# Reshaping an antibody interface with a GIY-YIG domain protein

The starting design is an antibody Fv, a pair of heavy-chain and light-chain variable domains, set against a putative SegE-like GIY-YIG endonuclease from Enterobacterales. All structures here are computed, and every effect on binding is predicted from them rather than measured.

Target sequence: MRITKDWEMYNPEQWELTDVDSGNYASFVYIIRFEDGRFYIGMKNVYKRLRDAKKLLSTTQSSDWKKYTGSSTKVNKLIDAGYDYEKSILWCFKTANEAAIVEAALICMFGLLPDNLNKAVMCKARLPLNGAALYGVIQTLIGELQ

Starting design: VH: QVQLVQSGAEVKKPGSSVKVSCKASGGTLSYTIVSWVRQAPGQGLEWMGWILQGEGRLNYAQKFQGRVIITADESSNTAYMELNSLKSEDTAVYYCAKGRPYYGSESSESSGGGLDIWGQGTMVTVSS VL: DIVLTQTPLSLPVSLGDQASISCRSSQSVKRFLYINNVHWYLQKPGQSPKLLIYKDSNRASGVPDRFSGSGSGTDFTLKISRVEAEDLGVYFCSQRDSRARYTFGAGTKLELK

A model of the two together, with the target as the first chain:
Amino acid sequence: MRITKDWEMYNPEQWELTDVDSGNYASFVYIIRFEDGRFYIGMKNVYKRLRDAKKLLSTTQSSDWKKYTGSSTKVNKLIDAGYDYEKSILWCFKTANEAAIVEAALICMFGLLPDNLNKAVMCKARLPLNGAALYGVIQTLIGELQ
Amino acid sequence: QVQLVQSGAEVKKPGSSVKVSCKASGGTLSYTIVSWVRQAPGQGLEWMGWILQGEGRLNYAQKFQGRVIITADESSNTAYMELNSLKSEDTAVYYCAKGRPYYGSESSESSGGGLDIWGQGTMVTVSS
Amino acid sequence: DIVLTQTPLSLPVSLGDQASISCRSSQSVKRFLYINNVHWYLQKPGQSPKLLIYKDSNRASGVPDRFSGSGSGTDFTLKISRVEAEDLGVYFCSQRDSRARYTFGAGTKLELK
Repeated sequence: MRITKDWEMYNPEQWELTDVDSGNYASFVYIIRFEDGRFYIGMKNVYKRLRDAKKLLSTTQSSDWKKYTGSSTKVNKLIDAGYDYEKSILWCFKTANEAAIVEAALICMFGLLPDNLNKAVMCKARLPLNGAALYGVIQTLIGELQ
Repeated sequence: QVQLVQSGAEVKKPGSSVKVSCKASGGTLSYTIVSWVRQAPGQGLEWMGWILQGEGRLNYAQKFQGRVIITADESSNTAYMELNSLKSEDTAVYYCAKGRPYYGSESSESSGGGLDIWGQGTMVTVSS
Repeated sequence: DIVLTQTPLSLPVSLGDQASISCRSSQSVKRFLYINNVHWYLQKPGQSPKLLIYKDSNRASGVPDRFSGSGSGTDFTLKISRVEAEDLGVYFCSQRDSRARYTFGAGTKLELK
């Protein structure tokens, strides 16, 4: 029995919630925020066993992304105890590799703050050949989240 | 619906202390933030601090640091605010207040971080 | 700390008028990582404040649609399209930062001419 909050889109002018599973994106980076200022940054795949949106098939199944509250034991303990929170999708990506890079960059930037609930930065991702776009995304998110 | 009922009005002398209670009914204060806000006669609202029940986290406004003690008693579903070393300028109505959390698509009563639930206020008069 | 400056401090109106109250923040209000939204409250004489608008533009439960909030960055506005007698009182803007610390404007008294 788990009652979870709905996702909020961080920038609803860029994405509506229905865009997330439109078939154009494989993964997203998110933030979970608690009422007292503690926060967690993570990523989630939109579809089961799909890491690149261009490989989507008619048989590809949705993940549990709508009710997802992250993999952190601490975050889930707080949510399960009844602490109030919000969960927001920060950016949608065509590939899980892109999301992993952005997640790691945000954790490196904000994970040193005392209210951060992330415990480690763990990233196995290849840098993309066309990194300028992803660099711009990281710059935008760092500026907006500060 | 959660309701917050505060203790009654008090008259205090300078240098003394006051402790105001804030009892919740219709829901629990556990795992929520309760804020304390005061209002001097004819003046605006001034946030004093909060307590997060469960983990016992606290946050005090700088102006009141060292004079205010905010506590909670989970067994009685009651939060407390104690203000020490009272002066005449501490004469005010003291409120407890909290937000209303969002509960997914099944809830329409989010306050989105706004203070939606207020106690009735406790007048504290400091006079010699 | 963020300072919220409300204008005007007193707003005399006739019933049926439009009313507009301004709230200016000393710093930009950020969202999501640091919960820095502007909220609006009405306090009637002898009563506790009542939340009207949260997160800049969202009406709280039971608040009539004649109330609207707008703004971003440092400038925020509360508008009442047609003032009714029940709308009289003192309006406060507030900001809640990422650690749930609140700052309030000084208030605007909406009163009959």

Numbering runs sequentially along each chain, without an antibody numbering scheme.

Heavy-chain Ile33, Trp50, Leu52 and Arg57 surround target Asp36, while heavy-chain Tyr31 lies against target Ala81, Gly82 and Tyr83. Salt bridges join heavy-chain Glu55 to target Arg38 and Lys74, and heavy-chain Arg57 to target Asp36 and Asp115. The long CDR-H3 loop makes little contact beyond target Lys5. In CDR-L1, light-chain Phe32 rests on target Arg33, and light-chain Leu33 meets a hydrophobic patch formed by target Ile31, Phe39 and Leu145.

Each step tests a pair of replacements on the baseline, the best design so far, so its outcome belongs to the pair.

## Step 1: light-chain Lys30 to Thr and Phe32 to Trp

The modelled interface is essentially unchanged, and the baseline stays. Light-chain Trp32 trades the phenylalanine's contacts with target Arg33 for packing on target Phe39, Leu145 and Gln146 and a backbone hydrogen bond with Glu144. These changes may cancel out. Light-chain position 30 only grazes the target with either side chain.

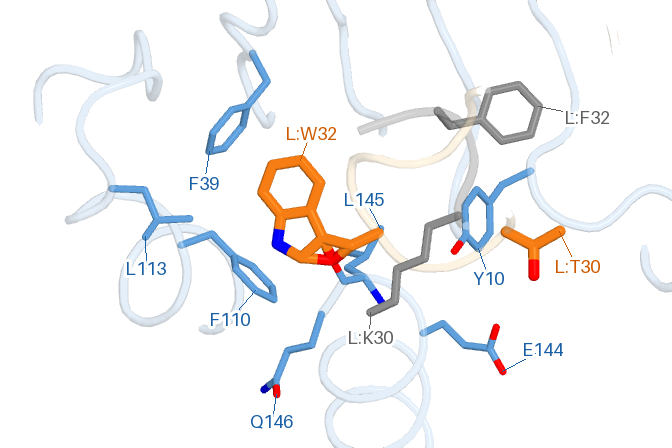
Light-chain Lys30 to Thr and Phe32 to Trp near target Phe39, Glu144 and Leu145, with the old binder overlaid on the new pose, old side chains gray, new ones orange and target residues blue. In every panel, a dashed line is a polar contact in that particular model; the text follows the consensus of the predictions, so the two can differ.

## Step 2: light-chain Phe32 to Trp and Tyr34 to His

The modelled interface holds level, so neither replacement is kept. Light-chain Trp32 again leaves target Arg33, this time for Phe39, Phe110, Leu113 and Leu145. Light-chain position 34 has no stable contact before or after, and light-chain Arg99 loses its salt bridge to target Asp115.

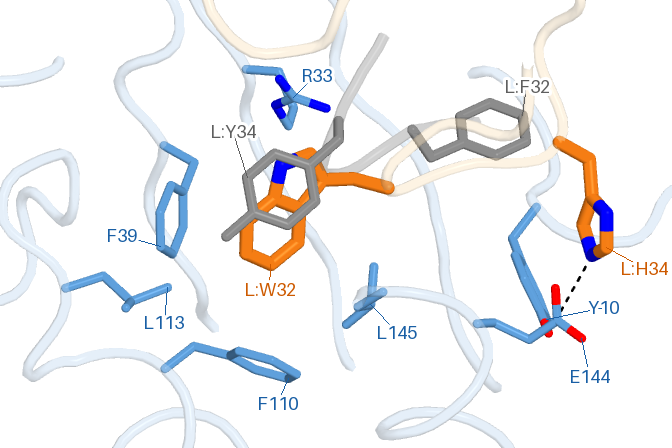
Light-chain Phe32 to Trp and Tyr34 to His, with target Arg33, Phe39, Phe110 and Leu145.

## Step 3: heavy-chain Tyr31 to Trp and light-chain Arg99 to Thr

This pair makes little difference to the modelled interface and is set aside. Heavy-chain Trp31 still touches target Ala81 and Tyr83, but no longer Gly82. Light-chain Thr99 cannot form the arginine's salt bridge to target Asp115, so that bridge appears dispensable, although new contacts elsewhere may compensate.

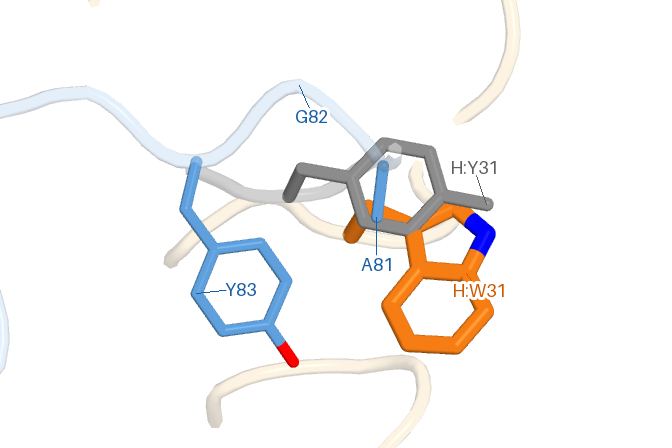
Heavy-chain Tyr31 to Trp beside target Ala81, Gly82 and Tyr83.

## Step 4: heavy-chain Tyr31 to Ile and light-chain Arg31 to Lys

The modelled interface improves greatly, and this design becomes the baseline. Heavy-chain Ile31 releases target Ala81 but keeps Gly82 and Tyr83. Nearby, heavy-chain Ile33 gains a backbone hydrogen bond to target Glu35, and heavy-chain Glu55 settles against target Arg38 and Leu78, clear of the like charge on Asp36.

The smaller side chain may let these loops seat better. However, light-chain Lys31 now rests on target Gln146, where arginine only brushed the surface, so either replacement could matter.

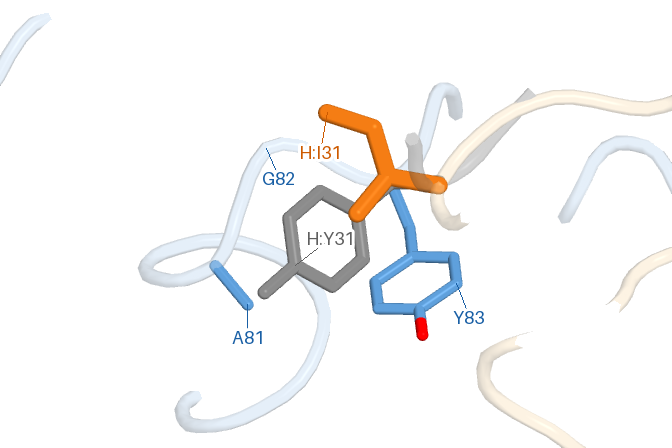
Heavy-chain Tyr31 to Ile beside target Ala81, Gly82 and Tyr83.

## Step 5: heavy-chain Gly54 to Tyr and Tyr103 to Gly

The modelled interface deteriorates sharply, and the baseline stands. Heavy-chain Tyr54 makes fuller contact with target Tyr83, while heavy-chain Gly103 loses the tyrosine's faint contacts with target Ile3 and Gly82. Heavy-chain Ile31 also leaves target Gly82, and heavy-chain Ile33 loses its hydrogen bond to target Glu35. Glycine permits unusual backbone shapes, so removing one and adding another may disturb neighboring loops.

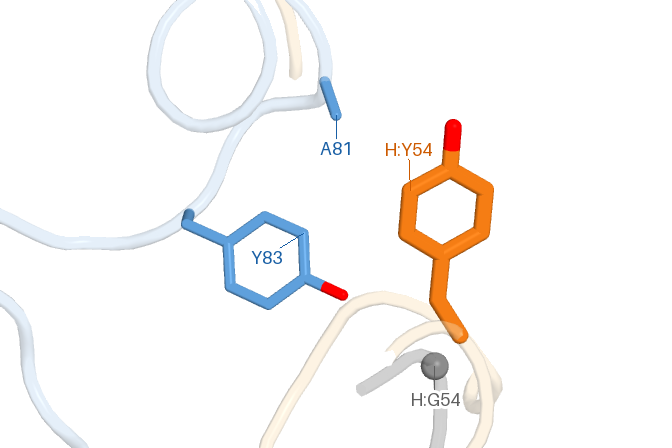
Heavy-chain Gly54 to Tyr, with target Ala81 and Tyr83.

## Step 6: heavy-chain Ser108 to Thr and light-chain Phe32 to Ile

Here the modelled interface improves, and both replacements carry forward. The pose shifts, and light-chain Ile32 lies against target Tyr10, Leu90 and Leu145, whereas the baseline's phenylalanine met Ile31, Arg33 and Leu145.

Heavy-chain Ser108 had no stable contact, but Thr108 hydrogen-bonds to target Asp6 through both backbone and side chain. Heavy-chain Glu109 and Ser110 add hydrogen bonds to target Lys5 and Glu86, respectively. These gains plausibly outweigh the lost salt bridge between light-chain Arg99 and target Asp115.

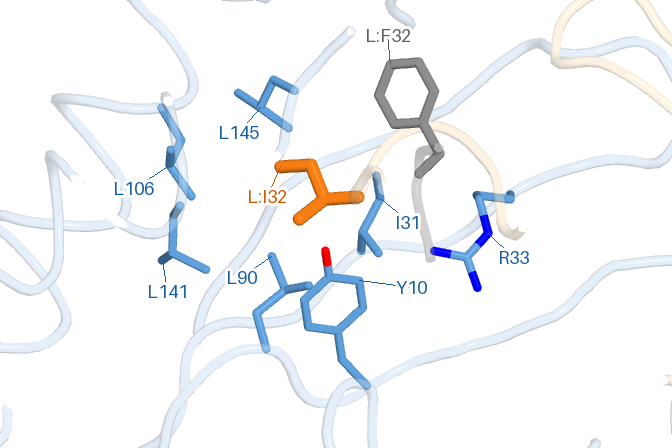
Light-chain Phe32 to Ile among target Tyr10, Ile31, Leu90 and Leu145.

## Step 7: heavy-chain Ile31 to Val and light-chain Tyr34 to Lys

With this pair the modelled interface deteriorates, so it is dropped. Heavy-chain Val31, one carbon smaller, retains target Gly82 and Tyr83. Light-chain Lys34 reaches target Tyr10, where tyrosine only skimmed Arg33. The contacts do not explain the decline.

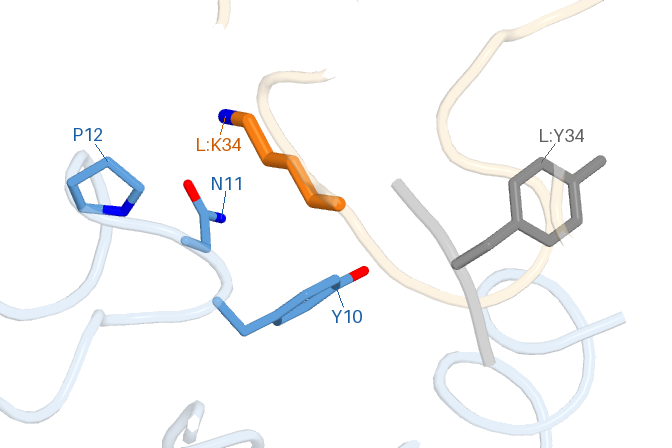
Light-chain Tyr34 to Lys near target Tyr10, Asn11 and Pro12, with the old binder overlaid on the new pose.

## Step 8: heavy-chain Ile33 to Asp and light-chain Leu33 to Tyr

A large deterioration of the modelled interface leaves the baseline in place. Heavy-chain Ile33 lay against target Glu35 and Asp36. Aspartate loses that packing and the backbone hydrogen bond, and brings a probably repulsive negative charge close to target Glu35.

The bulkier light-chain Tyr33 meets target Gly37 and Phe39 instead of Ile31. The pose also shifts, and heavy-chain Trp50 comes off target Asp36.

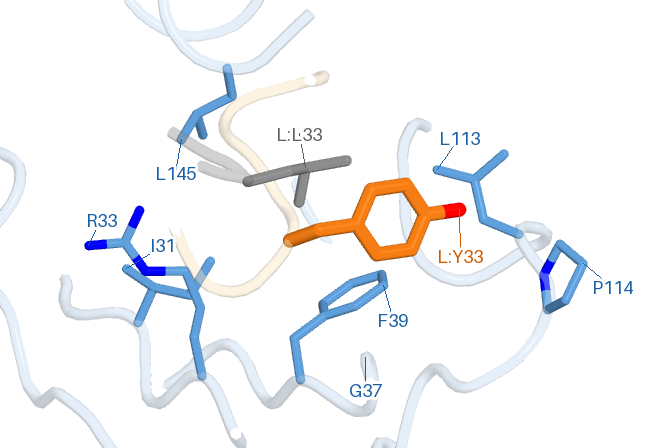
Light-chain Leu33 to Tyr, with target Ile31, Gly37 and Phe39.

## Step 9: heavy-chain Arg57 to Lys and light-chain Lys31 to Pro

The modelled interface deteriorates, and neither replacement is retained. Heavy-chain Lys57 preserves the salt bridges to target Asp36 and Asp115 but loses arginine's packing on target Arg38. Light-chain position 31 remains at the fringe of the interface, though proline could constrain its loop.

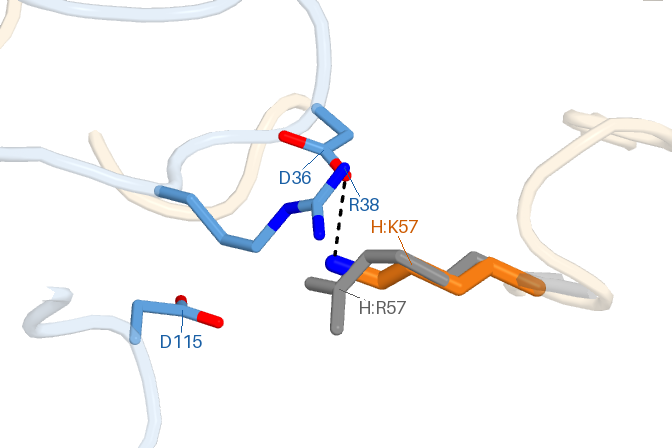
Heavy-chain Arg57 to Lys beside target Asp36, Arg38 and Asp115.

## Step 10: heavy-chain Arg57 to Lys and light-chain Lys31 to Arg

Again the modelled interface deteriorates and the baseline holds. Heavy-chain Lys57 keeps target Asp36 but loses both the Arg38 packing and the Asp115 bridge. Light-chain Arg31, like the lysine before it, hardly reaches the target. The repeated decline casts suspicion on heavy-chain Lys57, which lacks arginine's flat guanidinium group, though neither step isolates it.

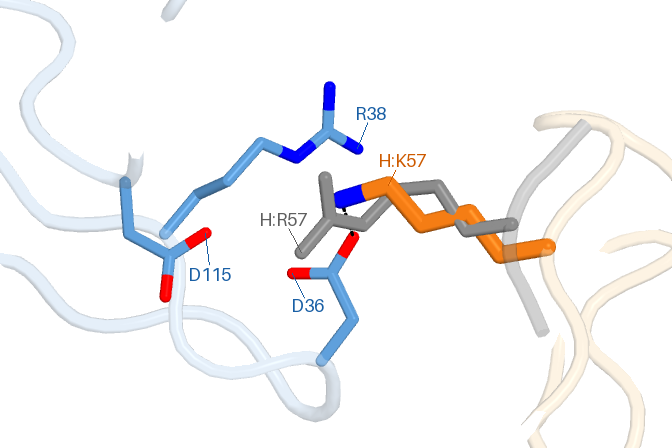
Heavy-chain Arg57 to Lys, with target Asp36, Arg38 and Asp115.

## Step 11: heavy-chain Arg57 to Tyr and Glu109 to Ala

The modelled interface deteriorates severely, and the pair is discarded. Heavy-chain Tyr57 still lies against target Asp36 and Arg38 but, being neutral, cannot form salt bridges with Asp36 or Asp115. Heavy-chain Ala109 keeps the backbone hydrogen bond to target Lys5, making the lost positive charge the likelier cause.

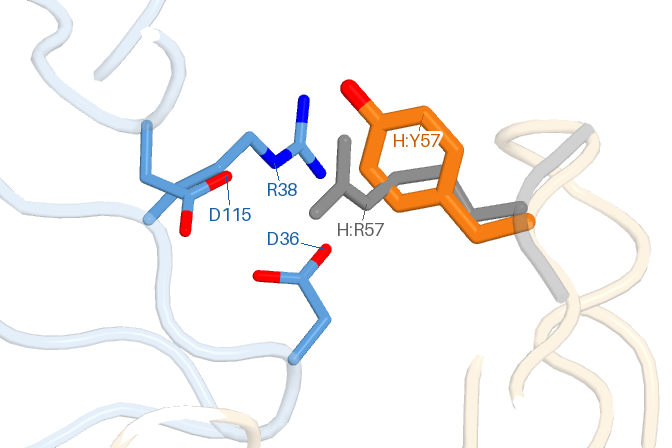
Heavy-chain Arg57 to Tyr beside target Asp36, Arg38 and Asp115.

## Step 12: heavy-chain Gly113 to Phe and light-chain Lys31 to Gly

The modelled interface improves, giving a new baseline. Where glycine had no lasting contact, heavy-chain Phe113 spreads across target Phe34, Glu35, Asp84, Tyr85 and Glu86. Even acidic residues offer carbon atoms for packing, and the ring probably covers unused surface.

Light-chain position 31 still only grazes target Tyr10, but glycine's flexibility may help light-chain Ile32 reach target Leu106 and Phe110. Target Glu86 gains a hydrogen bond from the backbone of heavy-chain Gly112 and loses its salt bridge with light-chain Lys55.

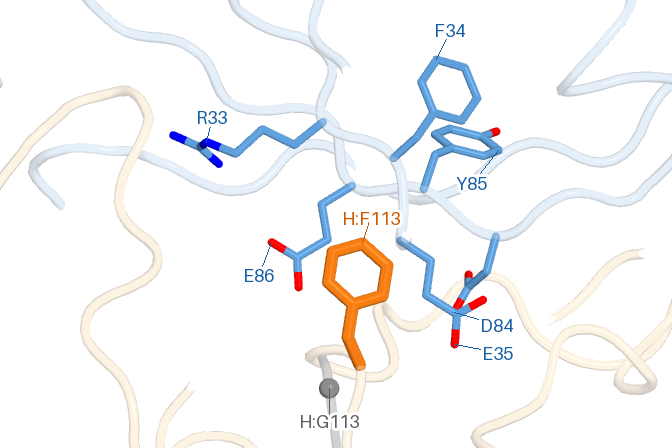
Heavy-chain Gly113 to Phe among target Phe34, Glu35, Asp84, Tyr85 and Glu86.

## Step 13: heavy-chain Thr108 to Glu and light-chain Leu33 to Gly

The modelled interface stays about the same, and the baseline is kept. Heavy-chain Glu108 gives up threonine's contacts with target Thr4, Lys5 and Asp6, and light-chain Gly33 loses leucine's packing on target Phe39 and Phe110. Other residues may compensate: heavy-chain Tyr103 picks up target Ala81 and Gly82, and light-chain Ile32 takes over target Phe39.

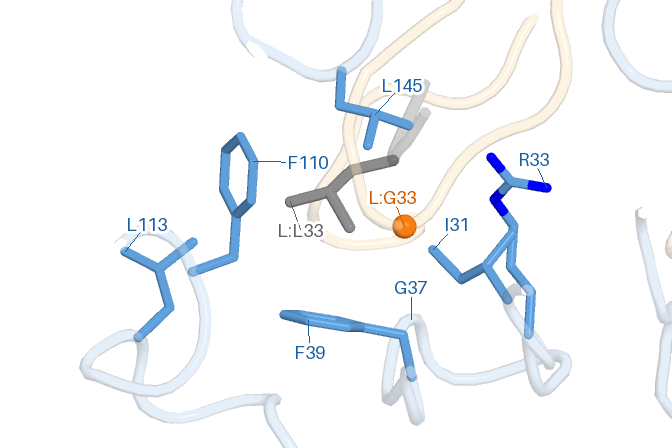
Light-chain Leu33 to Gly near target Arg33, Gly37, Phe39 and Phe110.

## Step 14: heavy-chain Ile33 to Phe and Gly112 to Lys

This time the modelled interface deteriorates steeply, so both replacements are dropped. Heavy-chain Phe33 still covers target Glu35 and Asp36 but loses the backbone hydrogen bond. Heavy-chain Lys112 loses glycine's bond to target Glu86 and merely brushes Asp84. Heavy-chain Thr108 also lets go of target Lys5 and Asp6. Extra bulk at either site may unseat the loops, despite new contacts from heavy-chain Tyr102.

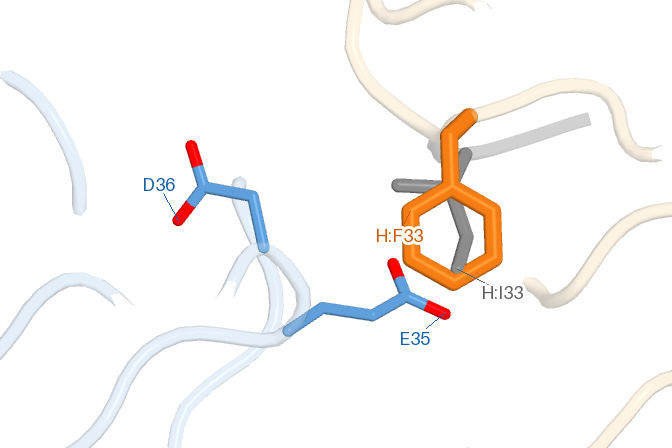
Heavy-chain Ile33 to Phe beside target Glu35 and Asp36.

## Step 15: heavy-chain Leu52 to Ile and light-chain Ala100 to Glu

The modelled interface deteriorates, and the baseline remains. Heavy-chain Ile52 keeps target Tyr83, but both it and heavy-chain Ile33 lose their packing on target Asp36. Light-chain Glu100 retains alanine's contact with target Asp36 and adds Gly37, yet sits close to the negative Asp115. Looser packing and repulsion could both contribute.

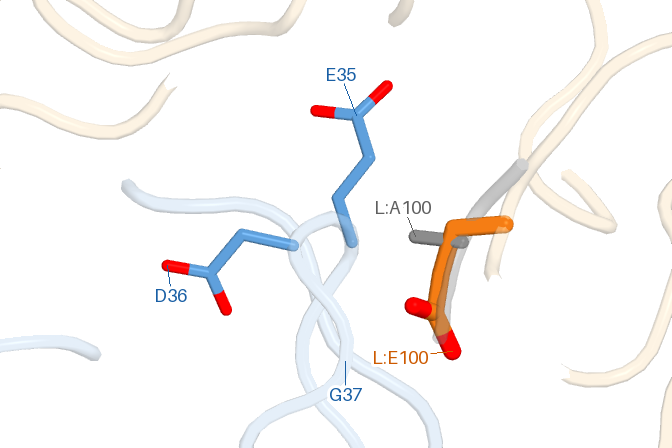
Light-chain Ala100 to Glu, with target Glu35, Asp36 and Gly37.

## The resulting design

The step 12 design is the best overall, with a confidently modelled interface that improves greatly on the start. It carries heavy-chain Tyr31 to Ile, Ser108 to Thr and Gly113 to Phe, plus light-chain Arg31 to Gly (by way of Lys) and Phe32 to Ile.

Final design: VH: QVQLVQSGAEVKKPGSSVKVSCKASGGTLSITIVSWVRQAPGQGLEWMGWILQGEGRLNYAQKFQGRVIITADESSNTAYMELNSLKSEDTAVYYCAKGRPYYGSESTESSGFGLDIWGQGTMVTVSS VL: DIVLTQTPLSLPVSLGDQASISCRSSQSVKGILYINNVHWYLQKPGQSPKLLIYKDSNRASGVPDRFSGSGSGTDFTLKISRVEAEDLGVYFCSQRDSRARYTFGAGTKLELK

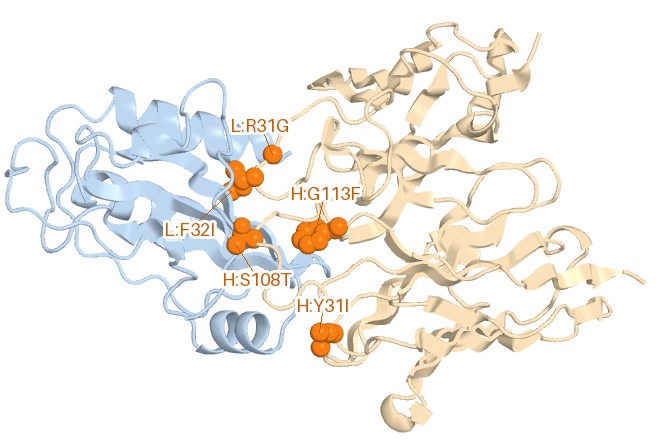
The final complex, with the target pale blue, the binder pale orange and side chains that differ from the start as orange spheres.

## What this target wants from a binder

Around target Glu35 and Asp36, the predictions favor close hydrophobic packing from heavy-chain Ile33, Trp50 and Leu52, with the backbone hydrogen bond to target Glu35 intact. Complementary charges border this core: heavy-chain Arg57 faces target Asp36 and Asp115, and heavy-chain Glu55 faces target Arg38 and Lys74.

They also favor a medium aliphatic side chain at heavy-chain position 31 beside target Tyr83, and another at light-chain position 32 among target Tyr10, Leu90, Leu106 and Phe110. In CDR-H3, the favored arrangement puts an aromatic ring at heavy-chain position 113 against target Phe34 and Tyr85, with glycine just before it. The contacts of heavy-chain Thr108 and light-chain Leu33 and Arg99 appear more replaceable.

Because replacements came in pairs, each preference is an inference. Within that limit, the predictions argue against new acidic side chains near target Glu35 or Asp115, against replacing heavy-chain Arg57 even with lysine, and against added bulk that comes at the cost of the heavy chain's backbone hydrogen bonds to the target.